# Fitting a minibinder to a basic and aromatic site

How does a small protein grip a surface where lysines and arginines lie among aromatic rings? Charged groups need water or polar partners, while rings offer faces to pack against, and a binder has to accommodate both within a short distance. This site belonged to a murein L,D-transpeptidase catalytic domain family protein from Gammaproteobacteria. Every structure and binding effect described here was predicted by computation, not measured.

Target sequence: MILKKITSLLLLASGLFVMTVHASPLNKDVNLQTELQQFSGQAPGLNPKVLKLGLEAYNKARKEGLDKQQILTIVDYTKPSTEKRLWVFDLNNRSVLFNEYVAHGKNSGGNYATSFSDRSGSLESSLGVFLTESVYQGKHGTSLKLKGLEKGFNDKAEVRDIVIHRANYATAQFAHKHGRLGRSWGCFAVSPAVADSLIHSIKNRTLLFAYYPDKAWLSQSHFLS

Starting 63-residue binder: MKYDGEITDEDSAVENFLDFKGEDLFDEKIQKKALKEVKKIMKEKGLKTYEDFMHWLMKEYPP

The predicted pose of the binder on its target:
Amino acid sequence: MILKKITSLLLLASGLFVMTVHASPLNKDVNLQTELQQFSGQAPGLNPKVLKLGLEAYNKARKEGLDKQQILTIVDYTKPSTEKRLWVFDLNNRSVLFNEYVAHGKNSGGNYATSFSDRSGSLESSLGVFLTESVYQGKHGTSLKLKGLEKGFNDKAEVRDIVIHRANYATAQFAHKHGRLGRSWGCFAVSPAVADSLIHSIKNRTLLFAYYPDKAWLSQSHFLS
Amino acid sequence: MKYDGEITDEDSAVENFLDFKGEDLFDEKIQKKALKEVKKIMKEKGLKTYEDFMHWLMKEYPP
């Protein structure tokens, strides 16, 4: 069974002229760098350091059996809300499915999110690794429940009703008019044009990685160790 | 960025209220009417700040 899969992969590679290129043994850092370059080429607006951390967090979660689909969503809060700062990666097919705007919580900041909280009632976004759950029809329409996996950083997400949902203030048009997106209460708000397709692509136990270089989170996260 | 810190709580309350109602976020007349309605709700519900209004709105209309 394993030999048949390996043979099939080799036959596919040989059919594309790959058989003339000998894959030498690469050390761990070179292999990761090659994979980073492949995804970075499809996501030129994503800082490779953030992509690397997201992939490392995903690999840890996968090893622990937390995810059910090889899909990774990265939100890079170092970028302003006026830029597309959400990416969805299909790690199995090695492609980028989405690159979109995403709004942050009101008390996280204006155009830039620079303050984060796990506290109920904070109106702030939170950081770290989330696991997507079920789709539901909420007051914003199609919405996606999230579970936070990082104690003290995002593990209150469910009781805070932190979800992915659509918002009319999470659009390029809003950004161009106001020089920022509108702001949620901590949810990941995306444009109405993409919400349905994005949510259905990442539902049912896929990882979301919300990044900011917060020193406490970077040093304490289970997924970044 | 010069837009960071320029957003008022009033602006956020109006934007969230209009988005929830599915109304035009760009129309000044609709924005002014929405602000009046937000202030009316705040008075009726005893909400002292726009942050209190946004917490009330979230409880009335959970996501």

Each candidate was made by mutating the parent, meaning the best binder up to that point.

## Asn16Tyr

Asn16Tyr was predicted to weaken binding. In the parent's first helix, Asn16 hydrogen-bonded to the target's Trp185 and the backbone of its Arg183. The candidate could not be placed reliably, perhaps because a bulky ring could not reproduce the small amide's bonds.

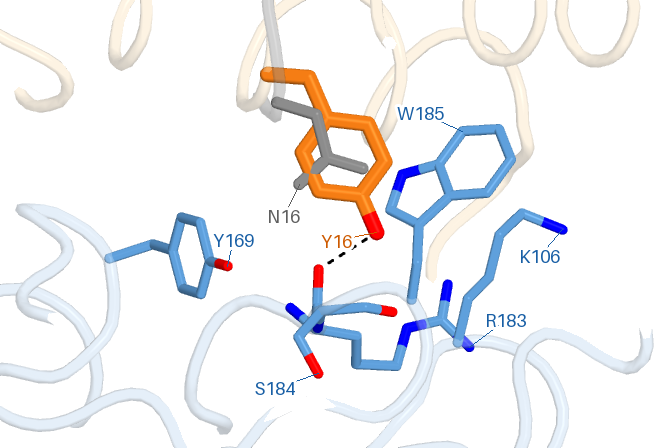
Asn16Tyr, with the old side chain gray, the new one orange, and target residues including Arg183 and Trp185 blue. Throughout, dashed lines are the polar contacts of just the one model drawn; the text goes by what most predictions agree on, which may be fewer bonds.

## Glu15Leu

Computed binding went down with Glu15Leu. Also in helix 1, Glu15 had rested against target Phe174 and formed a salt bridge with target Arg180. Leucine could not supply that charge, which may explain why no dependable complex emerged.

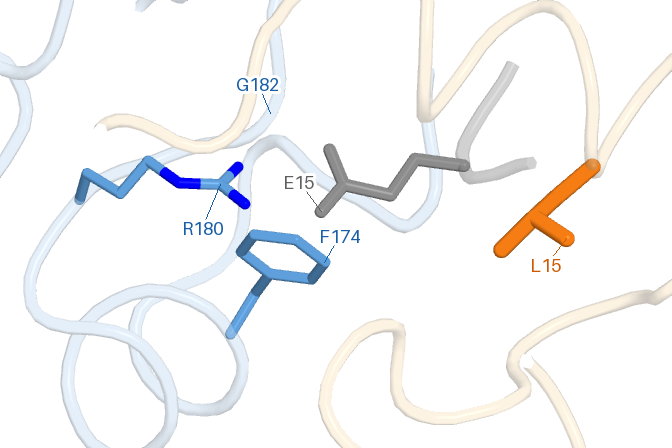
Glu15Leu, overlaid on the parent's pose beside target Phe174 and Arg180.

## Asn16Met + Glu51Lys + Pro63Gln

Asn16Met + Glu51Lys + Pro63Gln left predicted affinity about the same, so the parent stayed. Met16 traded hydrogen bonds for packing against target Lys106, Leu123 and Trp185. In helix 3, Lys51 gave up the glutamate's contacts with target Asn107 and Leu123. The binder's terminal residue left target Tyr136 and Asp161 and, as glutamine, hydrogen-bonded to His140 and touched Trp185. Gains and losses apparently balanced.

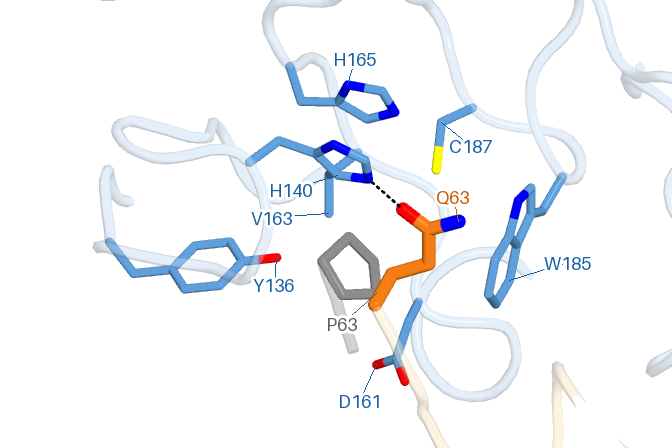
Pro63Gln among target Tyr136, His140, Asp161 and Trp185.

## Asn16Met

Alone, Asn16Met was expected to hurt, and the binder's position became uncertain. Methionine lacked the amide that had engaged target Arg183 and Trp185. Its companion mutations in the previous candidate had presumably offset that loss.

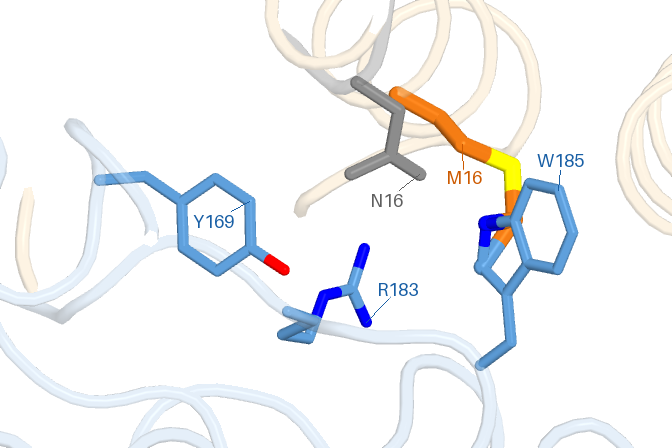
Asn16Met near target Tyr169, Arg183 and Trp185.

## Glu15Arg

Glu15Arg was expected to reduce affinity. It put a positive charge where the parent had offered target Arg180 a negative one. Repulsion was a plausible cause, though there was no trustworthy structure to check.

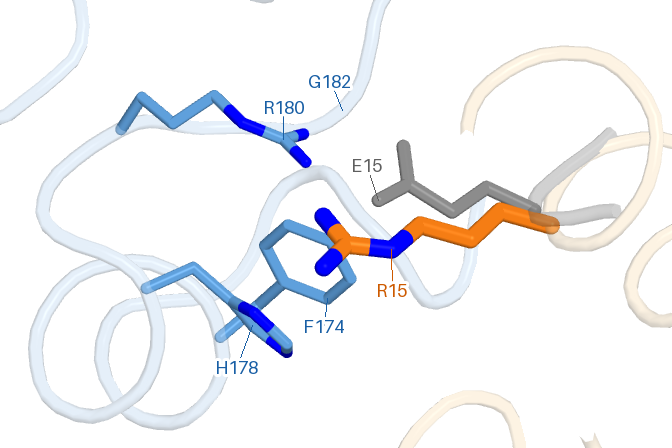
Glu15Arg, overlaid on the parent's pose near target Phe174, His178 and Arg180.

## Phe26Ser + Glu51Pro

Computed binding fell with Phe26Ser + Glu51Pro, and the interface was left undefined. From a binder loop, Phe26 had lain against target Gln173, Phe174 and Lys177. Serine removed that ring, while proline removed a hydrogen-bond partner of target Asn107 and may have strained helix 3. Either could have been responsible.

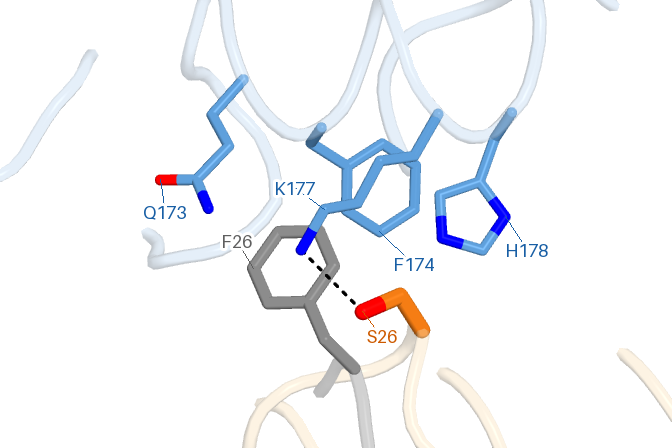
Phe26Ser beside target Gln173, Phe174 and Lys177.

## Asp9Glu + Ser12Thr + Met58Glu

Asp9Glu + Ser12Thr + Met58Glu was predicted to weaken binding. In the parent, Asp9 paired with target Lys106, Ser12 hydrogen-bonded to target Arg183, and Met58 leaned on target Trp185. Putting a carboxylate against that ring was chemically the harshest change, but without a reliable complex the cause stayed open.

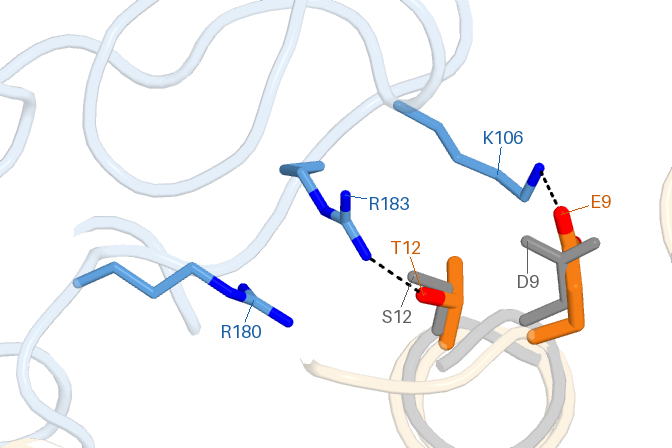
Ser12Thr and Asp9Glu with target Lys106, Arg180 and Arg183.

## Asn16Leu + Met58Ile + Tyr61Asn

Expected affinity dropped with Asn16Leu + Met58Ile + Tyr61Asn, which gave no clear bound arrangement. Leucine could not make Asn16's hydrogen bonds, branched isoleucine replaced flexible methionine beside target Trp185, and asparagine removed the ring that had touched target Lys139. Their effects could not be separated.

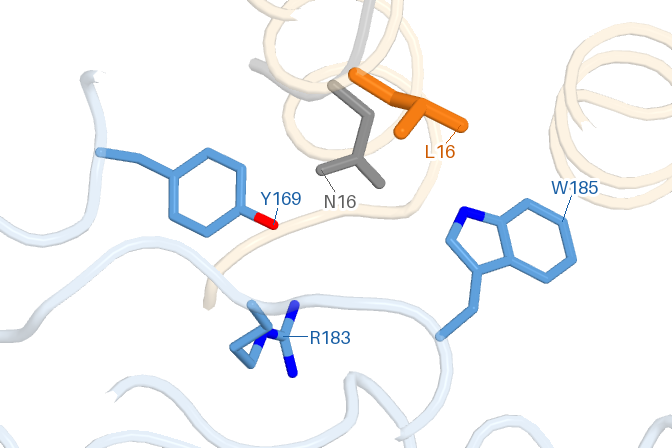
Asn16Leu near target Tyr169, Arg183 and Trp185.

## Asn16Arg

Asn16Arg was expected to hurt, and its placement was doubtful. Arginine can donate hydrogen bonds, so polarity alone seemed insufficient: asparagine's short reach probably suited the space beside target Arg183 and Trp185.

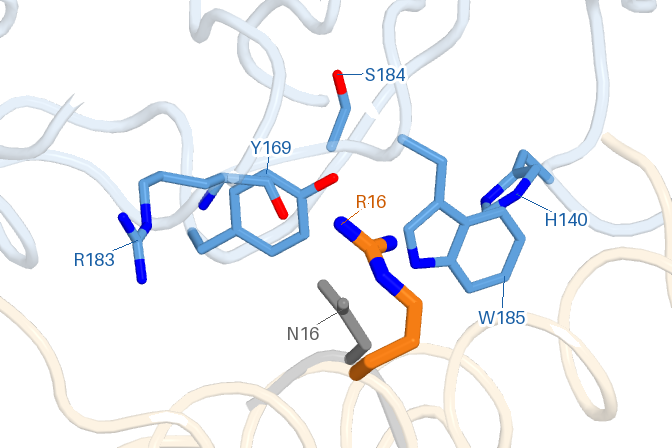
Asn16Arg, overlaid on the parent's pose near target His140, Arg183 and Trp185.

## Glu15Phe + Asp19Leu

With Glu15Phe + Asp19Leu, computed binding went down and no convincing complex appeared. Helix 1 lost both the acid that paired with target Arg180 and the one that hydrogen-bonded to the backbone of target Asn168. Added hydrophobic surface apparently did not compensate.

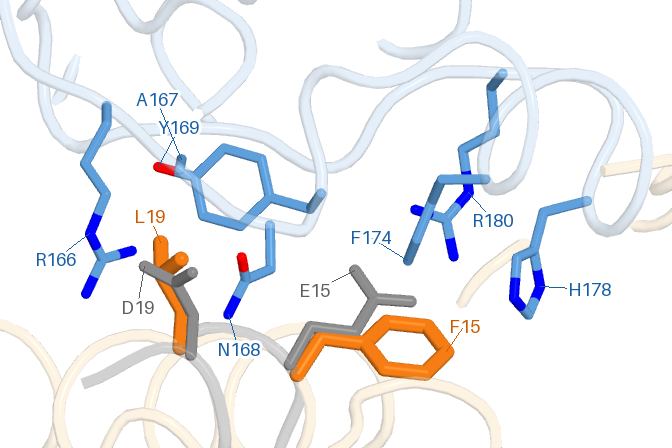
Asp19Leu and Glu15Phe, overlaid on the parent's pose by target Asn168, Phe174 and Arg180.

## Phe26Pro

Phe26Pro was predicted to weaken binding, leaving the starting design still the parent. The bound geometry was uncertain, but losing the aromatic ring against target Phe174 and its neighbours, or constraining the binder's loop, could account for the result.

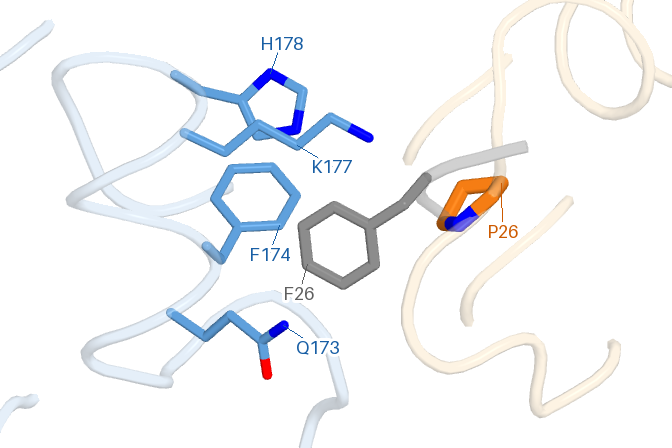
Phe26Pro beside target Gln173, Phe174 and Lys177.

## Ser12Glu + Phe20Arg

Ser12Glu + Phe20Arg was predicted to strengthen binding and became the parent. Serine had touched target Lys106 and hydrogen-bonded to Arg183; the longer, charged glutamate formed salt bridges with both and with target Arg180. Farther along helix 1, Phe20 had lain on target Lys139, whereas Arg20 hydrogen-bonded to target His140 and packed against it and Trp185.

Neither mutation was tested alone, so the credit could not be divided. Meanwhile, the binder's Glu15 lost its salt bridge to target Arg180.

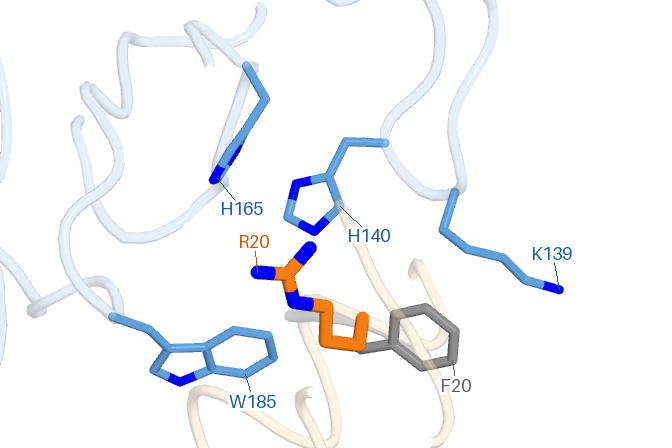
Phe20Arg with target Lys139, His140 and Trp185.

## Phe26Val + Leu57Met + Met58Tyr

Phe26Val + Leu57Met + Met58Tyr was expected to reduce affinity and was not kept. Both new helix 3 residues still met target Trp185, and Tyr58 added a hydrogen bond to the backbone of target Arg160. However, Val26 made no lasting contact, and its neighbour Leu25 left target Asn168 and Tyr169. That loosened loop may have outweighed the gains.

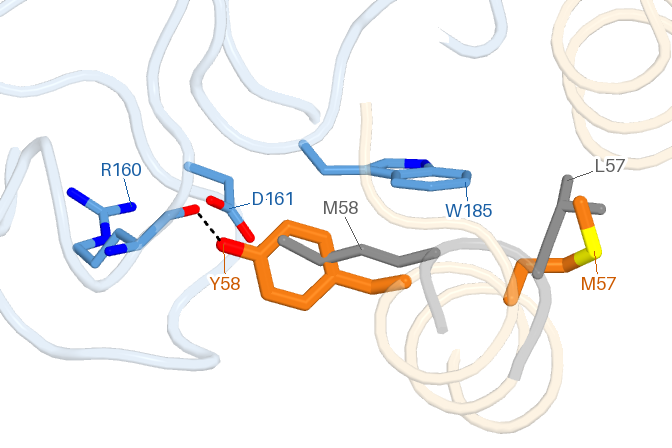
Met58Tyr and Leu57Met near target Arg160, Asp161 and Trp185.

## Glu15Leu + Met54Tyr + Tyr61Glu

Computed binding went up with Glu15Leu + Met54Tyr + Tyr61Glu, and all three were carried forward. In helix 3, Met54 had only grazed target Lys106 and Trp185, while the broader tyrosine packed against both. Leu15 kept the contact with target Phe174, and Glu61 scarcely reached target Lys139.

Why was Glu15Leu tolerated now, when it had been expected to hurt earlier? Probably because the binder's Glu12 had taken over pairing with target Arg180, although the accompanying mutations could have masked a cost.

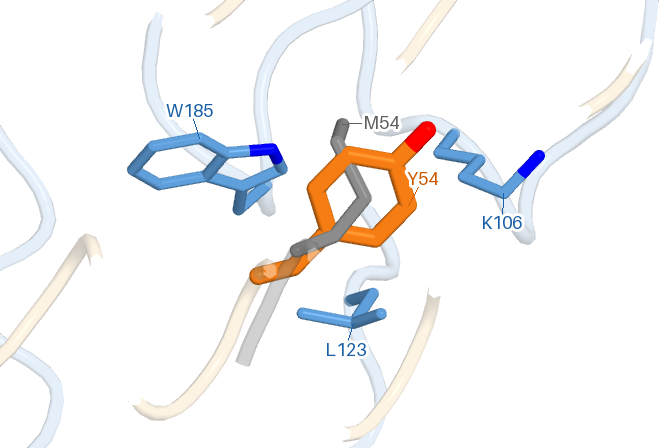
Met54Tyr among target Lys106, Leu123 and Trp185.

## Glu61Tyr

The reversion Glu61Tyr was expected to enhance affinity and gave the next parent. Either loop residue only brushed target Lys139, so direct contacts did not explain the result. The benefit may have been indirect: the backbone of binder Pro63 regained its hydrogen bond to target Tyr136, and binder Arg20 no longer sat close to the like charge of Lys139.

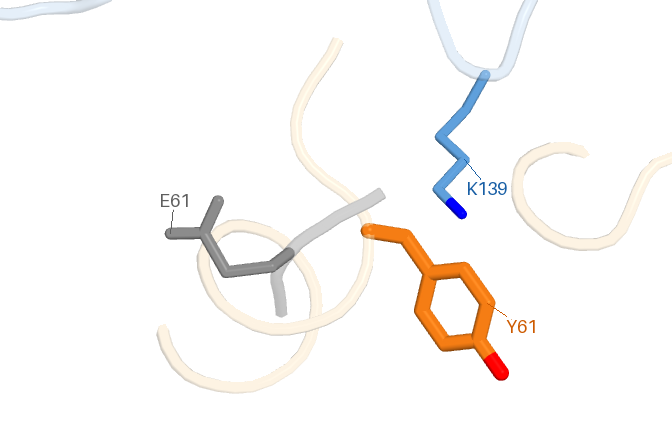
Glu61Tyr beside target Lys139, with the old binder overlaid on the new pose.

## Leu15Phe

Leu15Phe was predicted to strengthen binding and was retained. Leucine had touched target Phe174, and phenylalanine reached His178 as well, suggesting that a larger, flat side chain covered this aromatic patch better. Phe15 had earlier appeared in a lower-ranked candidate, but that one lacked both Glu12 and Asp19.

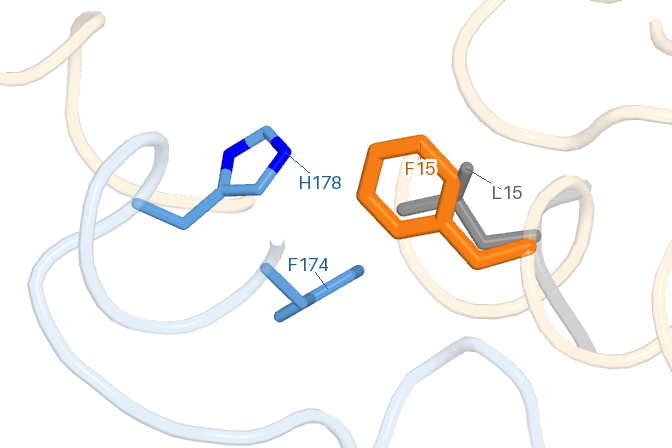
Leu15Phe against target Phe174 and His178.

## Ser12Glu + Glu15Phe + Phe20Arg + Met54Tyr

That last candidate was the best overall. With these four net mutations, its predicted binding was far better than the starting design's.

Final sequence: MKYDGEITDEDEAVFNFLDRKGEDLFDEKIQKKALKEVKKIMKEKGLKTYEDFYHWLMKEYPP

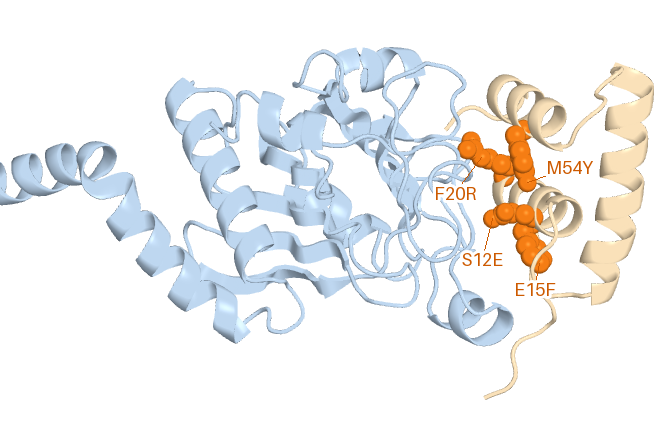
The final complex, with the target pale blue, the binder pale orange, and side chains that differ from the start as orange spheres.

## What this target wanted from a binder

The predictions favored a first helix that matched each patch of the site: glutamate at binder position 12 for target Arg180 and Arg183, phenylalanine at 15 for Phe174 and His178, and arginine at 20 for His140 and Trp185. The binder's short, polar Asn16 and Asp19 bonded to the target backbone, and its Asp9 paired with target Lys106. Beyond that helix, the favored design kept Phe26 against target Phe174 and gathered Tyr54, Leu57 and Met58 around target Trp185.

The predictions argued against replacing the binder's Asn16 with larger side chains, shrinking Phe26, or putting glutamate at 61. They also suggested an order of operations: make binder position 15 hydrophobic only once another acid is in place to satisfy target Arg180.